Designing a minibinder for a MIP18 family-like domain

A phenylalanine sits between an aspartate and a proline in a loop of our target, a MIP18 family-like domain-containing protein from Bacteria candidate phyla. This aromatic ring beside a negative charge marks the site facing our 77-residue minibinder. Nothing here is measured: all structures and outcomes are computed.

Target: MNELQHKIEQALQTVYDPDFPVVDIYTLGLIYDITIEEQKIKVTMSFTTPACPMADYLIASVEGAVRLVAPEYEIAVEVTFDPMWNPRMIRDQDLQRMFE

Starting binder: ESHRERRLRRFRKMLRKAARGPISEKVREIFKKAFEYYGREVRETGDPEFIREAREVAEKNFKDEPRDYALYLRLLA

That phenylalanine is F20. The binder's first helix meets target D19, F20 and F99, while its second meets P21 to V23 and the stretch from D92 to M98. Each trial alters the reference, meaning the best design so far.

Trial 1. What happens with K13→M in the first helix and K26→R in the second?

Result: The pair ranks higher and becomes the reference. Position 13 trades a hydrogen bond to the backbone of target F99 for nonpolar packing on that residue, while arginine preserves the salt bridge to target D92. Either change could be responsible.

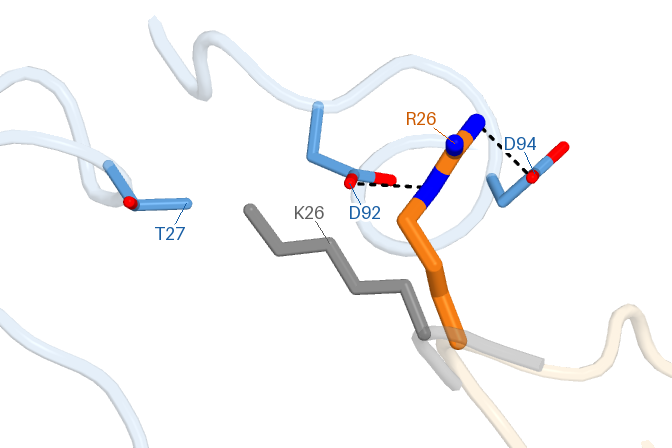
K26→R near target T27, D92 and D94, with the old side chain gray, the new one orange and target residues blue. Dashes in these pictures mark polar contacts in a single prediction; the text counts only contacts that most of the models share.

Trial 2. How do V27→H and Y37→M, both in the second helix, fare?

Result: They rank far lower and are dropped. V27 lay against target D94 and M98, and Y37 against target P21. No reliable bound structure emerges, so we can only suspect that polar histidine fits poorly beside M98.

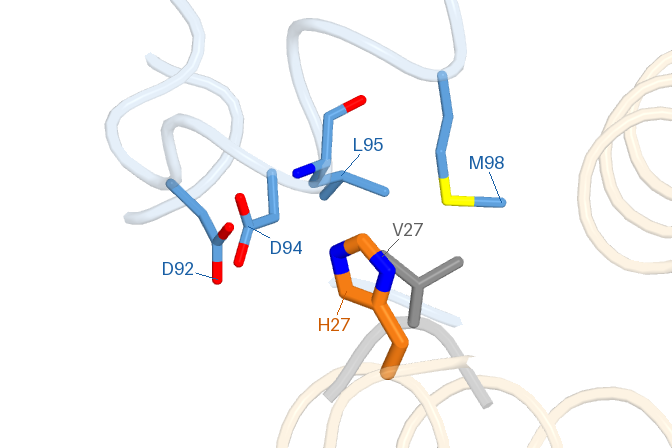
V27→H with target D92, D94, L95 and M98.

Trial 3. What about R6→L, S24→E and Y38→L together?

Result: The set is predicted to be very harmful. R6 formed a salt bridge with target D19, loop residue S24 hydrogen-bonded to target D94, and Y38 touched target F20. The new placement is uncertain, but leucine cannot keep that bridge, and glutamate may repel D94.

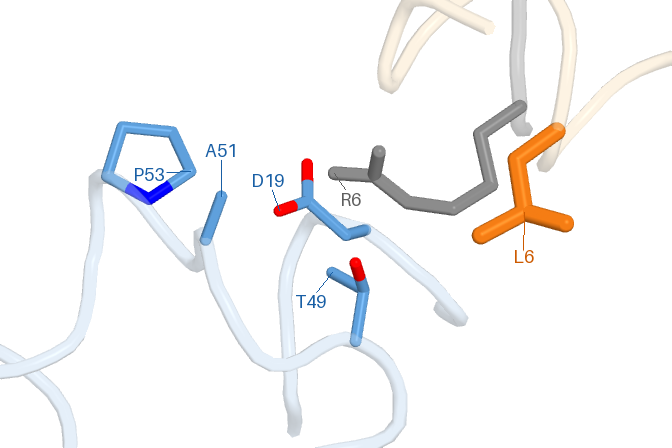
R6→L near target D19, T49, A51 and P53.

Trial 4. Where do V27→M and, in the third helix, N61→Y leave us?

Result: This design outperforms the reference in silico and replaces it. The longer methionine keeps target D94 and M98 and also reaches L95, as binder M14 now does. Position 61 makes no lasting target contact either way, so methionine is the likelier cause, though it is not tested alone.

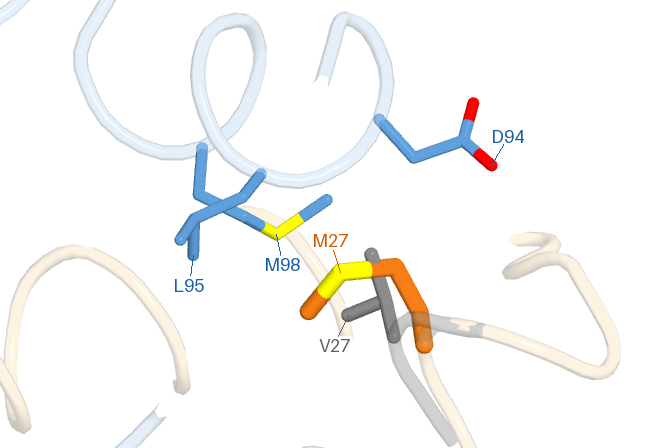
V27→M beside target D94, L95 and M98.

Trial 5. What follows from M13→L, Y37→L and Y38→N?

Result: The trio is predicted to be helpful and is kept. L13 still rests on target F99. L37 stays on target P21 but loses tyrosine's hydrogen bond to the P18 backbone, and position 38 gives up its faint contacts. Meanwhile binder H3 engages P18 and R6 regains its bridge to target D19, which may compensate.

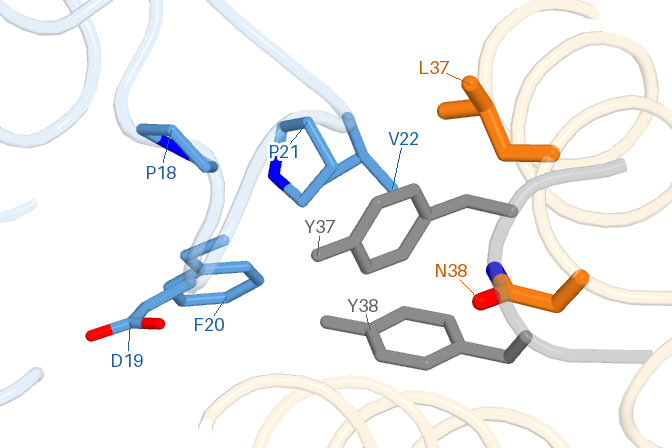
Y37→L and Y38→N along target P18 to V22.

Trial 6. How does the binder respond to R10→L and M27→D?

Result: It ranks far lower, with no dependable bound position. R10 hydrogen-bonded to target T48 and the D19 backbone while lying against F20 and F99. Leucine cannot make those bonds, and aspartate at 27 would put like charge beside target D94.

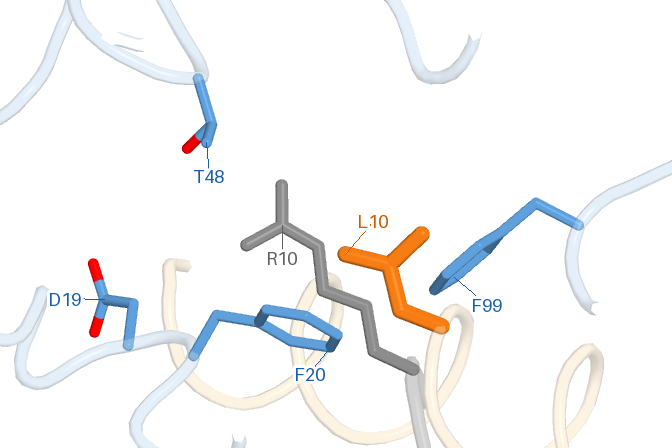
R10→L among target D19, F20, T48 and F99.

Trial 7. What do R6→N and M14→L do in the first helix?

Result: They underperform in silico and are discarded. Asparagine loses the salt bridge to target D19, and L14 retains target M98 and F99 but misses L95. Binder H3 also loses its hydrogen bonds. New bonds from R7 and K17 to the target backbone apparently do not make up for this.

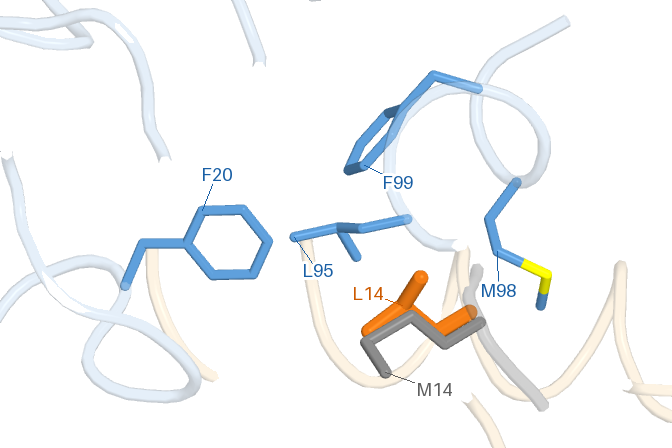
M14→L with target F20, L95, M98 and F99.

Trial 8. And if two isoleucines turn polar, through I23→Q and I30→T?

Result: The design ranks far below the reference. Loop residue I23 only grazed target M98, whereas I30 sat against target V22 and V23. Threonine may cover those valines poorly, though the modelled complex is too uncertain to show it.

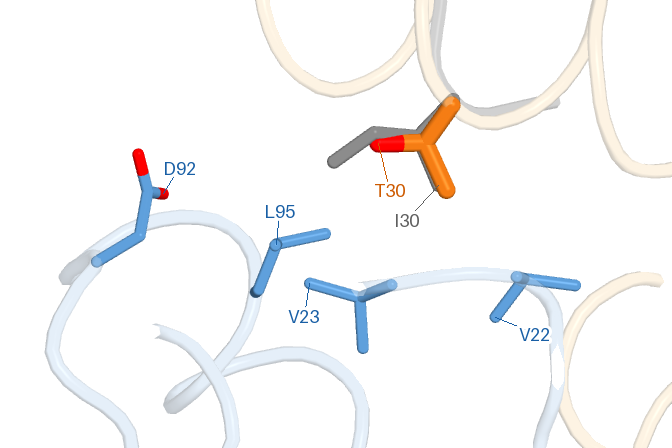
I30→T near target V22, V23, D92 and L95.

Trial 9. How do aromatic rings fare, with R10→Y and M14→F?

Result: They underperform badly in silico. Y10 still touches target F20 and F99, and F14 adds F20 to its contacts, but arginine's hydrogen bonds vanish and binder L13 leaves F99. Packing seems a poor substitute for those bonds.

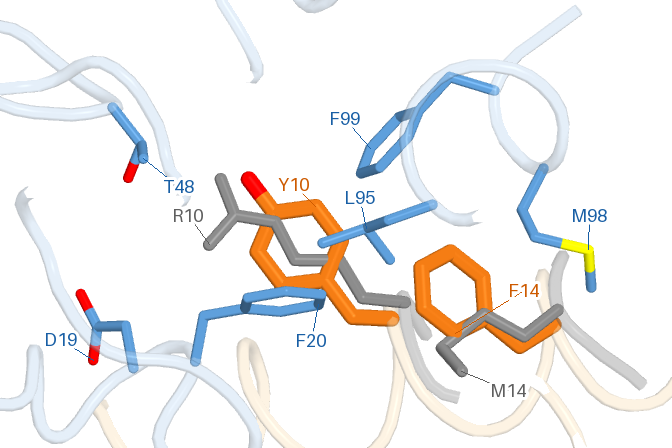
R10→Y and M14→F with target D19, F20, T48, L95, M98 and F99.

Trial 10. What comes of R10→A and L37→A?

Result: This pair is predicted to be very harmful, and the binder cannot be placed with confidence. Alanine lacks arginine's hydrogen-bonding group for target D19 and T48, and offers less surface than leucine to target P21.

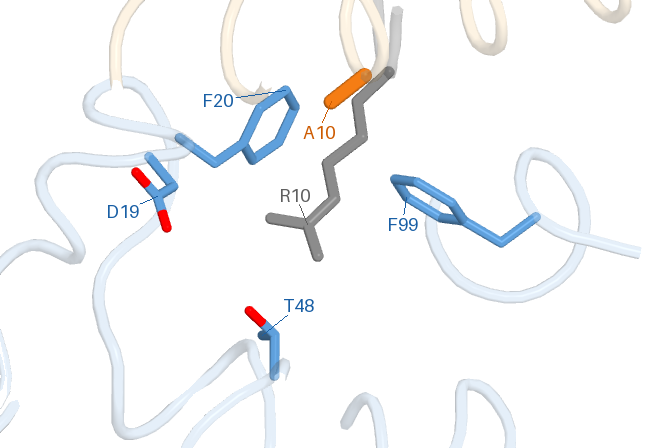
R10→A beside target D19, F20, T48 and F99.

Trial 11. Where does a design with K17→Q and I30→M land?

Result: It ranks far lower. K17 leaned on target M98, and I30 on target V22 and V23. Without a trustworthy new structure, the contacts cannot explain the drop.

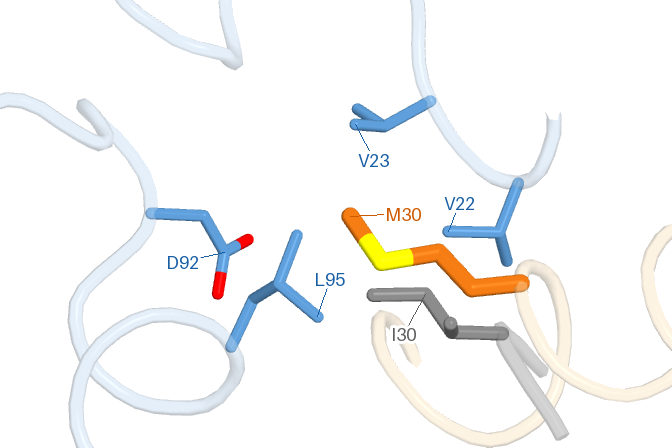
I30→M with target V22, V23, D92 and L95.

Trial 12. What about R7→V and K17→I?

Result: In silico they underperform by a wide margin, leaving the binding mode unresolved. R7 reached target P21 and K17 target M98. Shorter, branched residues may lack that reach, and losing positive charge may matter against this acidic site.

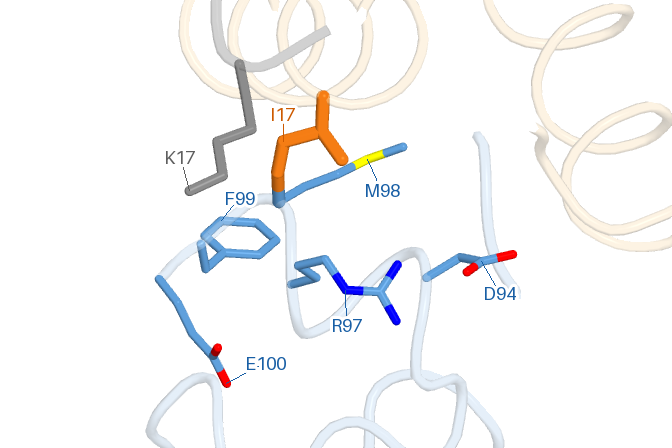
K17→I near target D94 and R97 to E100.

Trial 13. How does R10→L behave when paired with L13→F?

Result: The combination ranks far lower. F13 stays on target F99, but L10 keeps only target F20, losing F99 and the hydrogen bonds. Binder H3 also lets go of target P18. The missing arginine is the natural suspect.

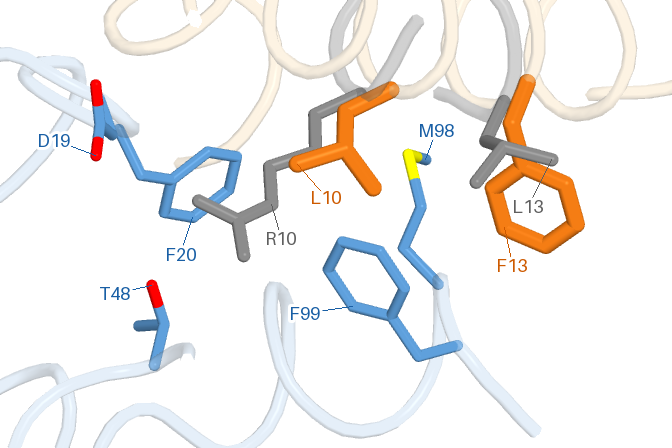
R10→L and L13→F with target D19, F20, T48, M98 and F99.

Trial 14. What is the effect of K17→A with I30→L?

Result: It is predicted to be harmful. A17 still touches target M98, while L30 holds target V22 but loses V23. Isoleucine's particular branching may suit that valine pair.

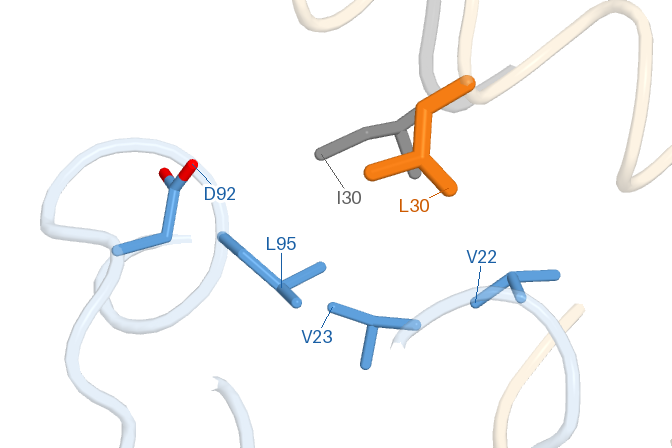
I30→L beside target V22, V23, D92 and L95.

Trial 15. How do K17→M and A34→W compare with the reference?

Result: They rank far below it and yield no convincing complex. K17 lay on target M98, and A34, in the second helix, just brushed target V22. Tryptophan may be too bulky for that space.

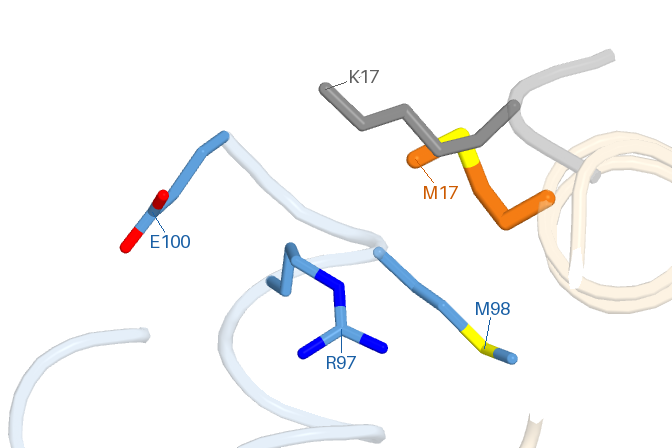
K17→M near target R97, M98 and E100.

Trial 16. What happens with R10→T and M14→V?

Result: The design underperforms severely in silico, and its placement is unclear. These short side chains probably cannot reach target D19 and T48 as R10 did, or target L95, M98 and F99 as M14 did. Both also tend to disfavor helices.

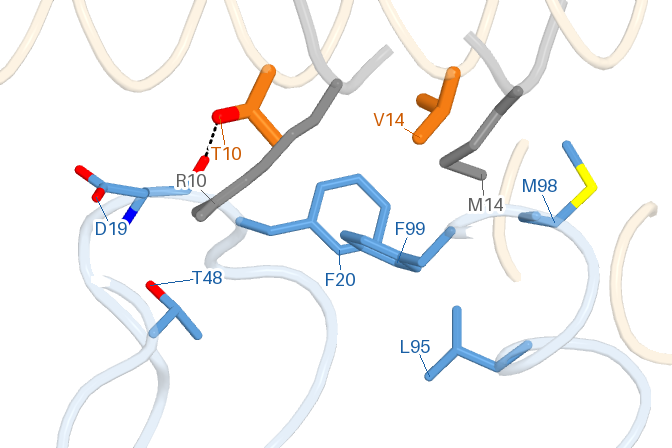
R10→T and M14→V among target D19, F20, T48, L95, M98 and F99.

Trial 17. What do L13→V and K33→R bring?

Result: The pair ranks higher and is kept. Valine maintains the contact with target F99. Lysine at 33 touched only target V22, whereas arginine also lies against Y16 and hydrogen-bonds to the P21 backbone. That plausibly explains the gain, although the changes are not separated.

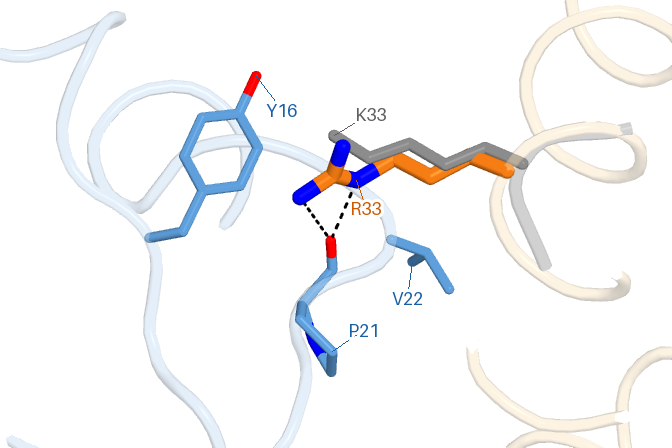
K33→R with target Y16, P21 and V22.

This design is the best overall and ranks far higher than the start. It carries K13→V, K26→R, V27→M, K33→R, Y37→L, Y38→N and N61→Y.

Final binder: ESHRERRLRRFRVMLRKAARGPISERMREIFKRAFELNGREVRETGDPEFIREAREVAEKYFKDEPRDYALYLRLLA

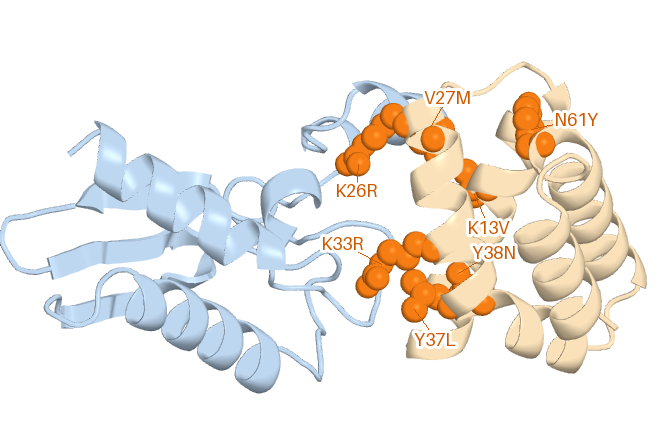
The whole final complex, with the target pale blue, the binder pale orange and side chains that differ from the start as orange spheres.

So what does this target want? The predictions favor nonpolar packing flanked by hydrogen bonds and positive charge. Binder methionines 14 and 27 cover target L95 and M98, with K17 also on M98. Isoleucine 30 spans target V22 and V23, and leucine 37 meets target P21. At position 13, methionine, leucine and valine all appear in improved designs, each against target F99.

Among polar contacts, the predictions favor arginine at 10, which combines packing on target F20 and F99 with hydrogen bonds to D19 and T48. Binder H3 and R6 also engage D19, while S24 pairs with target D94, R26 with target D92, and R33 with target Y16 and P21.

Because changes always come in groups, blame on any one position is an inference. Still, the predictions argue against replacing R10, M14, K17 or I30, removing the charge at 6, placing acidic residues near target D94, or adding a bulky side chain at 34.